The target is a protein from Fomitopsidaceae, annotated as an exocyst complex component Sec3 PIP2-binding N-terminal domain-containing protein.

Target sequence: MGINHESVRQKLESTMFVKLNSSGHPYEEHYVAHIKVWEAAHESKGKKSRYIVLSQASDGSGYIHKAKFNCNGAFSVGKTWRMEELREVEVVNSLVFEITPSTTTYRWQADNARDQTKFITSLIRLFNFVTGGTVPLRLIGVRDPDGPASCM

Starting minibinder sequence: QESDWFYYYNKEEAEEQIRWLERQIERYREYGEKFMSEEIYEQYQRYLERFRELLAELKYKEYLRNQ

Co-folded model of the target and the binder:
């Protein structure tokens, strides 16, 4: 499936976020960022693709959703964490990263380094925005957005 | 410096965040506490001030690079 990033965003907003924001909720969640990732399978079958989706609600909260794209064209959310549950982000290499919400570490592979960098940057910024910098987050291998090559 | 998370934003990202904050503040002025708590509103006003300071700093640095 060669769906580009913007097409995925539009589909997330028209399907997943509509469902998340069903009537009766006081605070709407809004799309912030997403990344398509692959989970390593322990068995010899190939990897399974997932979408990690970041959202922000009007009450100042933020979320990490792990979703999968179904053959019927909709996304189903399998796991949701509150942003303040995030404890660690590790960039293992240009295509592989790990996040640790609460006590479980998830290891994912991105399609390319640019997607990974953009997502990790969005994640850290949203984390700090939501927590106001008052919750510790361990960063391993994460480059400064204004690193030596881009500083000035 | 490292504890100041606002510095993770570049110029374009700060501009986008400012626009987002301005929209939230406008909605609060229109709908009040039905939309967000006063505590969050005050936090967003502080964030907006800080992002405006950052943007001014980033624009000045850009001006210096282009001399």
């Amino acid at each position: 499936m060669g769906i580009n990033h913007e097409s995925v965003r539009q589909k997330l907003e028209s399907t997943m976020f509509v469902k998340l924001n069903s009537s009766g909720h006081p605070y709407e969640e809004h799309y912030v960022a997403h990344i398509k990732v692959w989970e390593a399978a322990h068995e010899s079958k190939g990897k399974k693709s997932r979408y990690i989706v970041l959202s922000q609600a009007s009450d100042g909260s933020g979320y990490i959703h792990k979703a999968k794209f179904n053959c019927n064209g909709a996304f189903s959310v399998g796991k949701t964490w509150r942003m303040e549950e995030l404890r660690e982000v590790e960039v293992v290499n240009s295509l592989v990263f790990e996040i640790t919400p609460s006590t479980t570490t998830y290891r994912w592979q991105a399609d390319n380094a640019r997607d990974q960098t953009k997502f990790i940057t969005s994640l850290i910024r949203l984390f700090n925005f939501v927590t106001g910098g008052t919750v510790p987050l361990r960063l391993i291998g994460v480059r400064d957005p204004d690193g030596p090559a881009s500083c000035m | 410096q490292e504890s100041d998370w606002f510095y993770y934003y570049n110029k374009e990202e700060a501009e986008e965040q400012i626009r987002w904050l301005e929209r939230q503040i406008e909605r609060y002025r229109e709908y009040g506490e039905k939309f967000m708590s006063e505590e969050i509103y005050e936090q967003y006003q502080r964030y907006l001030e800080r992002f405006r300071e950052l943007l001014a700093e980033l624009k000045y640095k850009e001006y210096l690079r282009n001399q």

All structures here are computed, and each change in binding reflects how a prediction model judges the variant's interface, with nothing measured.

The first design makes the replacement W20I in the binder's first helix, where Trp20 rests against the target's Gln56 and Phe129. Predicted affinity decreases sharply. The model can no longer place the binder reliably, which suggests that a short, branched side chain cannot supply the broad surface of the indole. The starting sequence remains the template, the best design so far and the one on which the next is built.

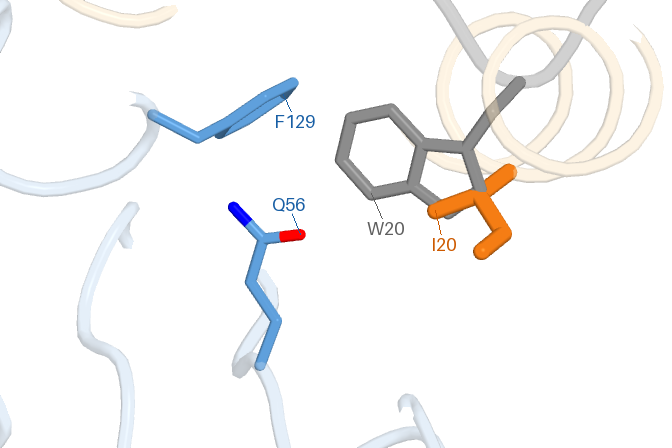
W20I beside target Gln56 and Phe129, with the old side chain in gray, the new one in orange and target residues in blue. Dashes in these pictures mark polar contacts in a single prediction; the text follows the consensus of the predictions, so the two can differ.

Y7T alters the binder's N-terminal loop at a tyrosine with no consistent target contact. Predicted affinity is essentially unchanged. Threonine finds no partner either, so the ring seems dispensable here, and the template stays as it is.

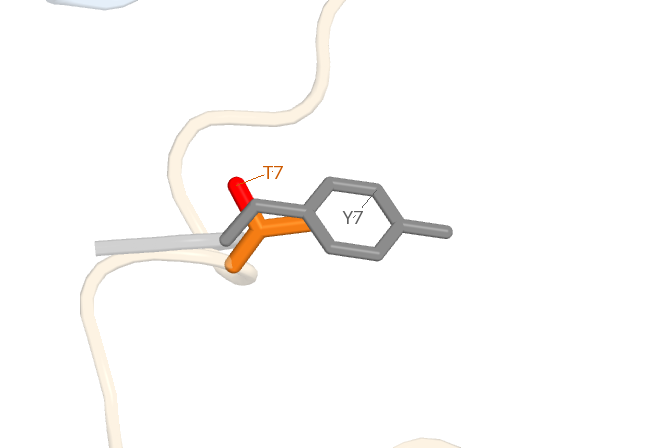
Y7T, with no target residue near enough to draw.

Next comes F35V, in the loop between the binder's helices, where Phe35 leans on the target's Ser58. Predicted affinity increases. Valine only grazes target Pro26, Ser58 and Asp59, but the binder's Trp20 gains a hydrogen bond to His30 and packing against Ala57 and Ser58. Removing the bulky ring may let the first helix settle closer. This design becomes the template.

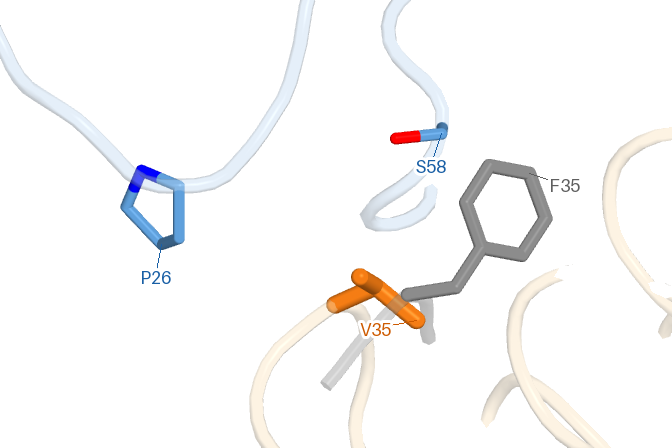
F35V next to target Pro26 and Ser58.

I40H changes a residue of the binder's second helix that now sits against the target's Gly60. The result is a large decrease in predicted affinity. Histidine makes only glancing contact with target Asp59, and binder Trp20 loses its hold on His30 and Ala57. A polar ring probably fits this close approach less well than a compact aliphatic group, and Ile40 is kept.

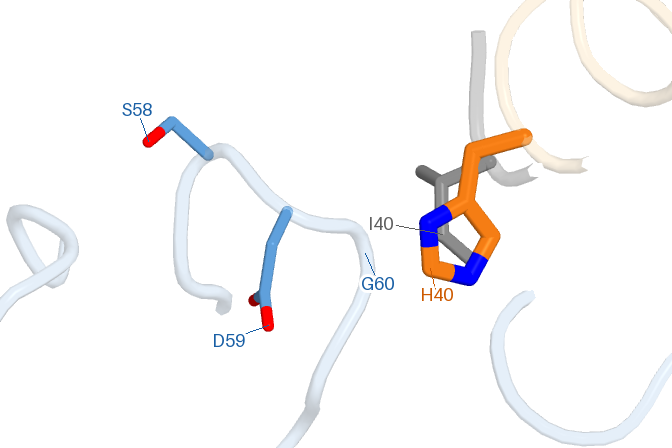
I40H with target Ser58, Asp59 and Gly60.

In the first helix, E13R replaces a glutamate that packs against the target's Arg125 and forms a salt bridge with it. Predicted affinity decreases steeply, and no dependable binding mode emerges. The likely cause is that an attractive charge pair has become two neighboring positive charges. Glu13 stays.

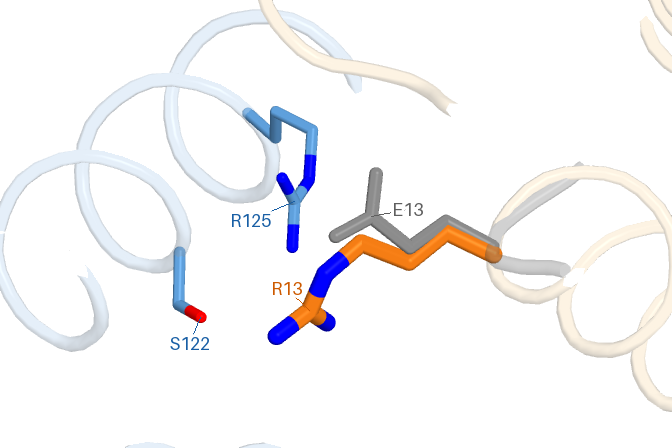
E13R, laid onto the earlier design's pose, near target Ser122 and Arg125.

W5Y exchanges one aromatic for another in the binder's N-terminal loop, where Trp5 lies on target Asn128 and Phe129. Here predicted affinity decreases greatly. The binder's position becomes uncertain, so aromatic character alone is apparently insufficient, and the larger indole may be needed to cover this patch. The template keeps Trp5.

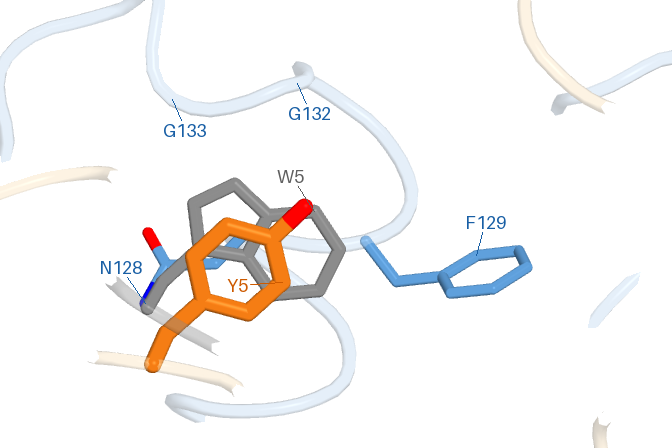
W5Y among target Asn128, Phe129, Gly132 and Gly133.

Y7K returns to the binder's Tyr7, which in the current template touches target Pro148. This design shows an increase in predicted affinity. Lysine has no lasting contact of its own. Elsewhere, binder Tyr44 gains a hydrogen bond to the backbone of Ala57, while Tyr8 loses its packing on Ile124 and Gln17 its packing on Phe129. A positive charge may suit the target's nearby Asp144 and Asp146, which would explain why neutral threonine did nothing, though these contacts do not establish it. Lys7 joins the template.

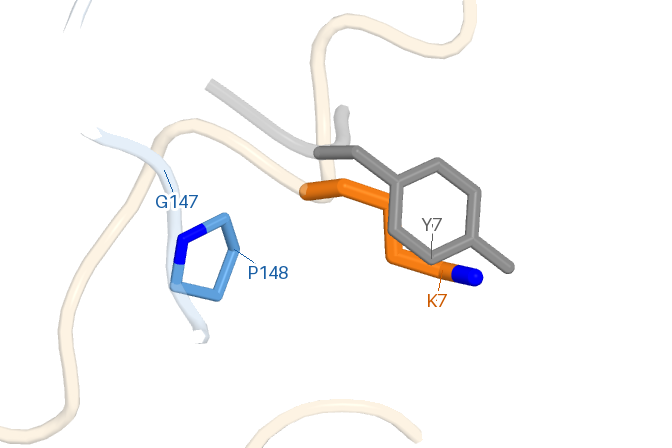
Y7K near target Gly147 and Pro148.

In the second helix, Y47M replaces a tyrosine that both packs on the target's Phe129 and hydrogen-bonds to its backbone. A large decrease in predicted affinity follows, with no convincing placement of the binder. Methionine is hydrophobic but offers neither ring nor hydroxyl, and either loss could be responsible. Tyr47 is retained.

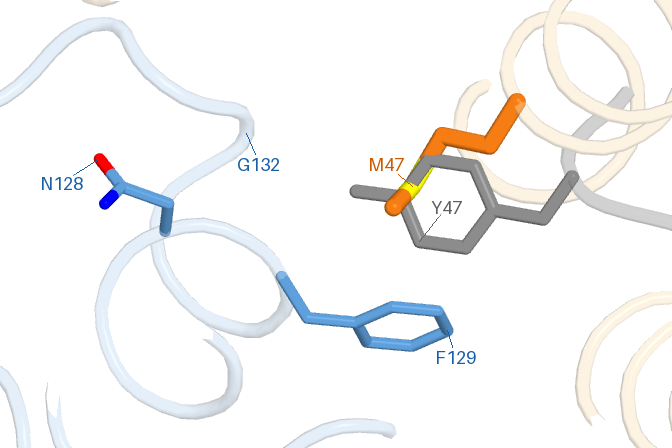
Y47M with target Asn128, Phe129 and Gly132.

R65W lies near the binder's C-terminus, where Arg65 makes no regular contact with the target. Predicted affinity increases. Tryptophan is just as unengaged, while far along the chain binder Arg27 gains a hydrogen bond to the backbone of target Pro26 and binder Tyr31 packs on the same proline. Nothing at the replaced position explains the gain, but Trp65 is carried forward.

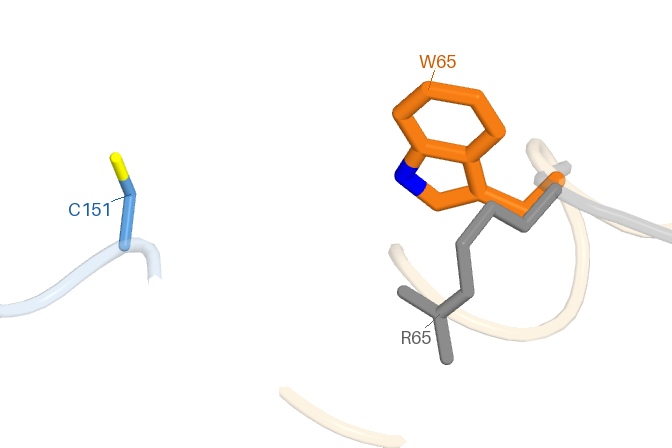
R65W and target Cys151.

Y8W enlarges a ring in the binder's N-terminal loop. Tyr8 contacts target Ile124, Arg125 and Pro145, and its backbone hydrogen-bonds to Arg125. Predicted affinity decreases markedly. Tryptophan keeps all these interactions and adds target Thr121, but across the interface binder Gln24 loses its hydrogen bond to Ser58, Tyr31 leaves Pro26 and Ile40 leaves Gly60. In this loop as it stands, fitting the larger ring may shift the whole binder. The template is unchanged.

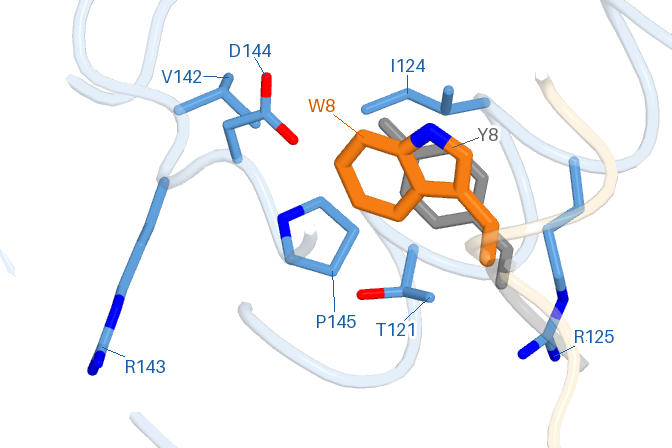
Y8W surrounded by target Thr121, Ile124, Arg125 and Val142 through Pro145.

L54Y puts an aromatic in the binder's second helix, in place of a leucine that has no stable target contact. Predicted affinity shows a large decrease. The tyrosine reaches target Pro148, binder Glu62 meets Met152 and Gln17 regains Phe129. However, binder Trp20 comes away from His30 and Ala57, and Gln24 loses its bond to Ser58. Contacts with the target's tail seem to come at the expense of more valuable ones, and Leu54 stays.

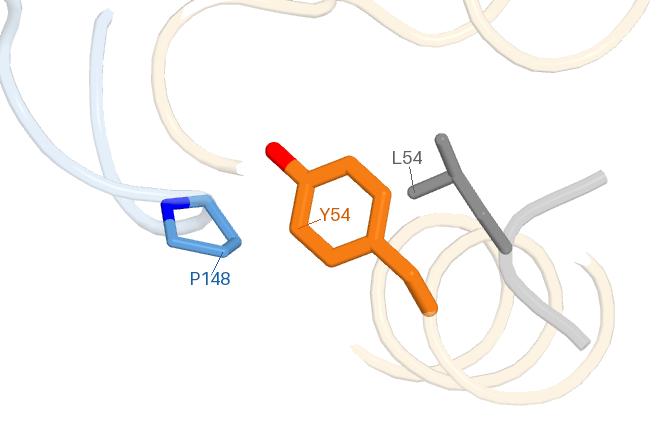
L54Y beside target Pro148.

K7Y + Y8H changes two neighbors in the binder's loop. Lys7 now just brushes target Asp146, while Tyr8 has its packing on Ile124, Arg125 and Pro145 and its backbone bond to Arg125. With the pair, predicted affinity decreases strongly. Tyr7 has no firm contact. His8 keeps the backbone bond but trades the old packing for target Gly147 and Pro148, adding a hydrogen bond to the Gly147 backbone. Binder Glu13 stops packing on Arg125, and Met36 picks up Asp59. Losing the lysine's charge and leaving the Ile124 patch could both contribute, but their effects cannot be separated. Neither replacement is kept.

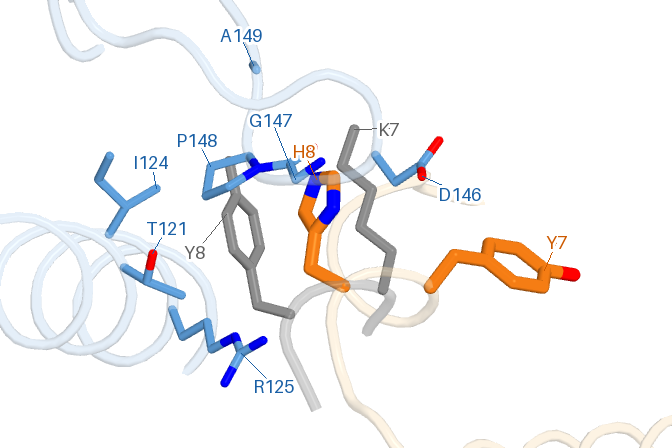
K7Y + Y8H with target Thr121, Ile124, Arg125 and Asp146 through Ala149.

Y8W + N10G starts from the same Tyr8 contacts with target Ile124, Arg125 and Pro145, and also replaces binder Asn10, a loop residue with no persistent partner on the target. Predicted affinity increases. Trp8 now lies against target Ile124, Leu139, Val142, Asp144 and Pro145 and retains the backbone bond to Arg125, while Gly10 remains free. Binder Trp5 gains Gly132, Tyr9 hydrogen-bonds to the Arg125 backbone and Gln17 packs on Phe129, although Tyr31 loses Pro26.

Since Y8W alone lowered predicted affinity on this same template, the glycine makes the difference when Trp8 is present. It probably allows a backbone conformation that seats the indole in a more hydrophobic spot. N10G is not tested alone, so its value beside Tyr8 is unknown. Both replacements enter the template.

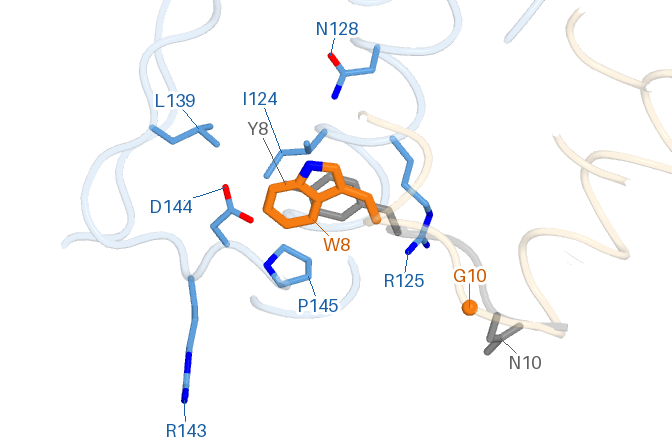
Y8W + N10G with target Ile124, Arg125, Asn128, Leu139 and Arg143 through Pro145.

I40V trims one carbon from the binder's Ile40, which here contacts both Asp59 and Gly60 of the target. Predicted affinity holds about level. Valine keeps Asp59 and gives up Gly60. Taken with the histidine result, this suggests that compact aliphatic character matters more than exact reach. The template retains isoleucine.

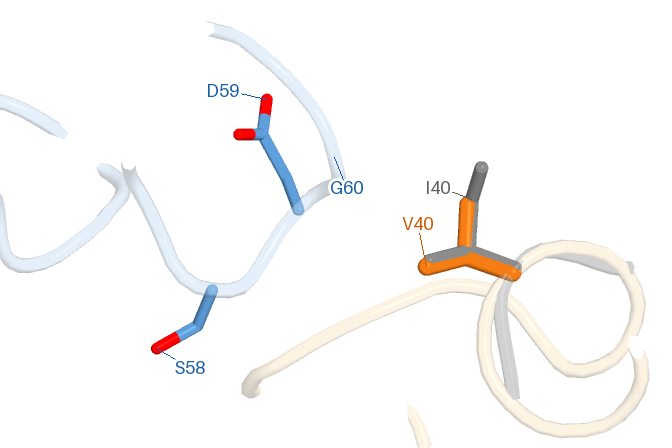
I40V next to target Ser58, Asp59 and Gly60.

W65R restores the binder's original arginine in place of a tryptophan that still has no settled target contact. There is no appreciable change in predicted affinity. Arginine does not engage the target either, so the earlier gain may have depended on the template of the time and is weak evidence of a need for tryptophan. Trp65 remains.

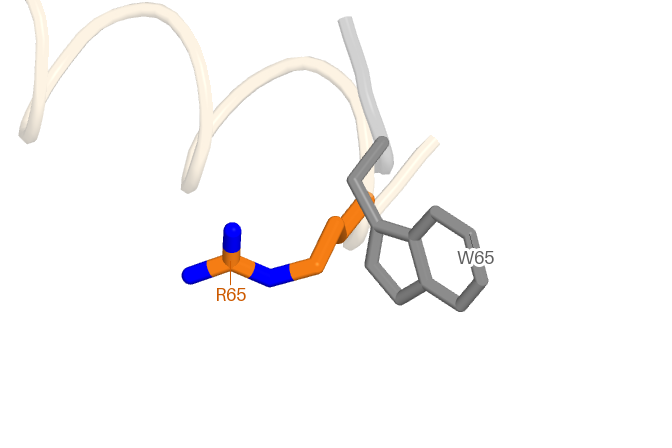
W65R, with no target residue within drawing distance.

R29E reverses a charge in the binder's first helix, at an arginine that makes no sustained contact with the target. Predicted affinity stays much the same. Glutamate likewise finds no partner, and charge appears to matter little this far from the interface. The replacement is not adopted.

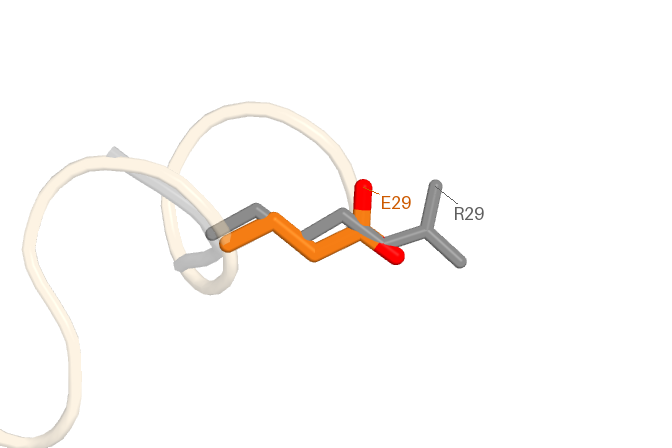
R29E, with no target residue close enough to show.

The best design overall is the template established by Y8W + N10G, which differs from the start by Y7K + Y8W + N10G + F35V + R65W. Its interface is modelled with confidence, and its predicted affinity is far higher than that of the starting binder.

Final sequence: QESDWFKWYGKEEAEEQIRWLERQIERYREYGEKVMSEEIYEQYQRYLERFRELLAELKYKEYLWNQ

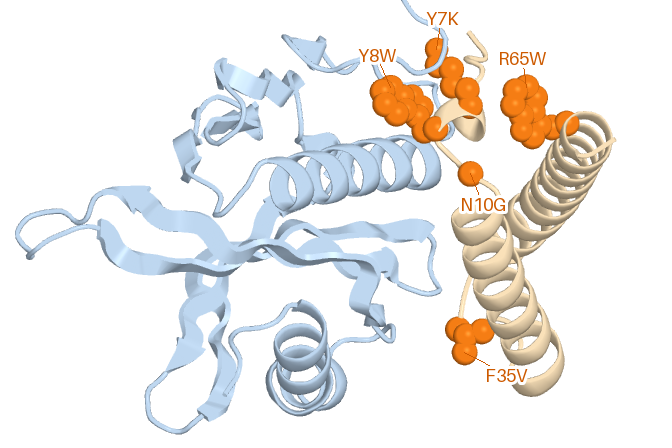
The final complex, with the target in pale blue, the binder in pale orange and side chains that differ from the start as orange spheres.

The predictions favor a binder that surrounds the target's Phe129 with large, mostly aromatic side chains. Binder Trp5, Trp20 and Tyr47 each resist the replacement tried, and Gln17, Leu21, Tyr44 and Phe51, though never varied, complete the cluster. Rings that also hydrogen-bond seem especially well suited: Trp20 bonds to target His30, Tyr47 to the Phe129 backbone, and Tyr44 to the backbone of Ala57, Ser58 and Gly60.

On one flank, the models favor Glu13 against the target's Arg125, and Trp8 in the patch around Ile124, Leu139 and Val142, provided Gly10 accompanies it. They also favor Lys7, which forms a salt bridge with target Asp144 in the final complex. On the other flank, around target Ser58 to Gly60, they prefer compact aliphatic residues, with valine at binder position 35 and isoleucine or valine at 40. Positions 29 and 65 look permissive.

The predictions argue against shrinking the central aromatics, placing a positive charge opposite target Arg125 or putting a polar ring at binder position 40. They also disfavor new contacts toward the target's tail when these pull the binder away from His30 and the stretch from Ala57 to Gly60.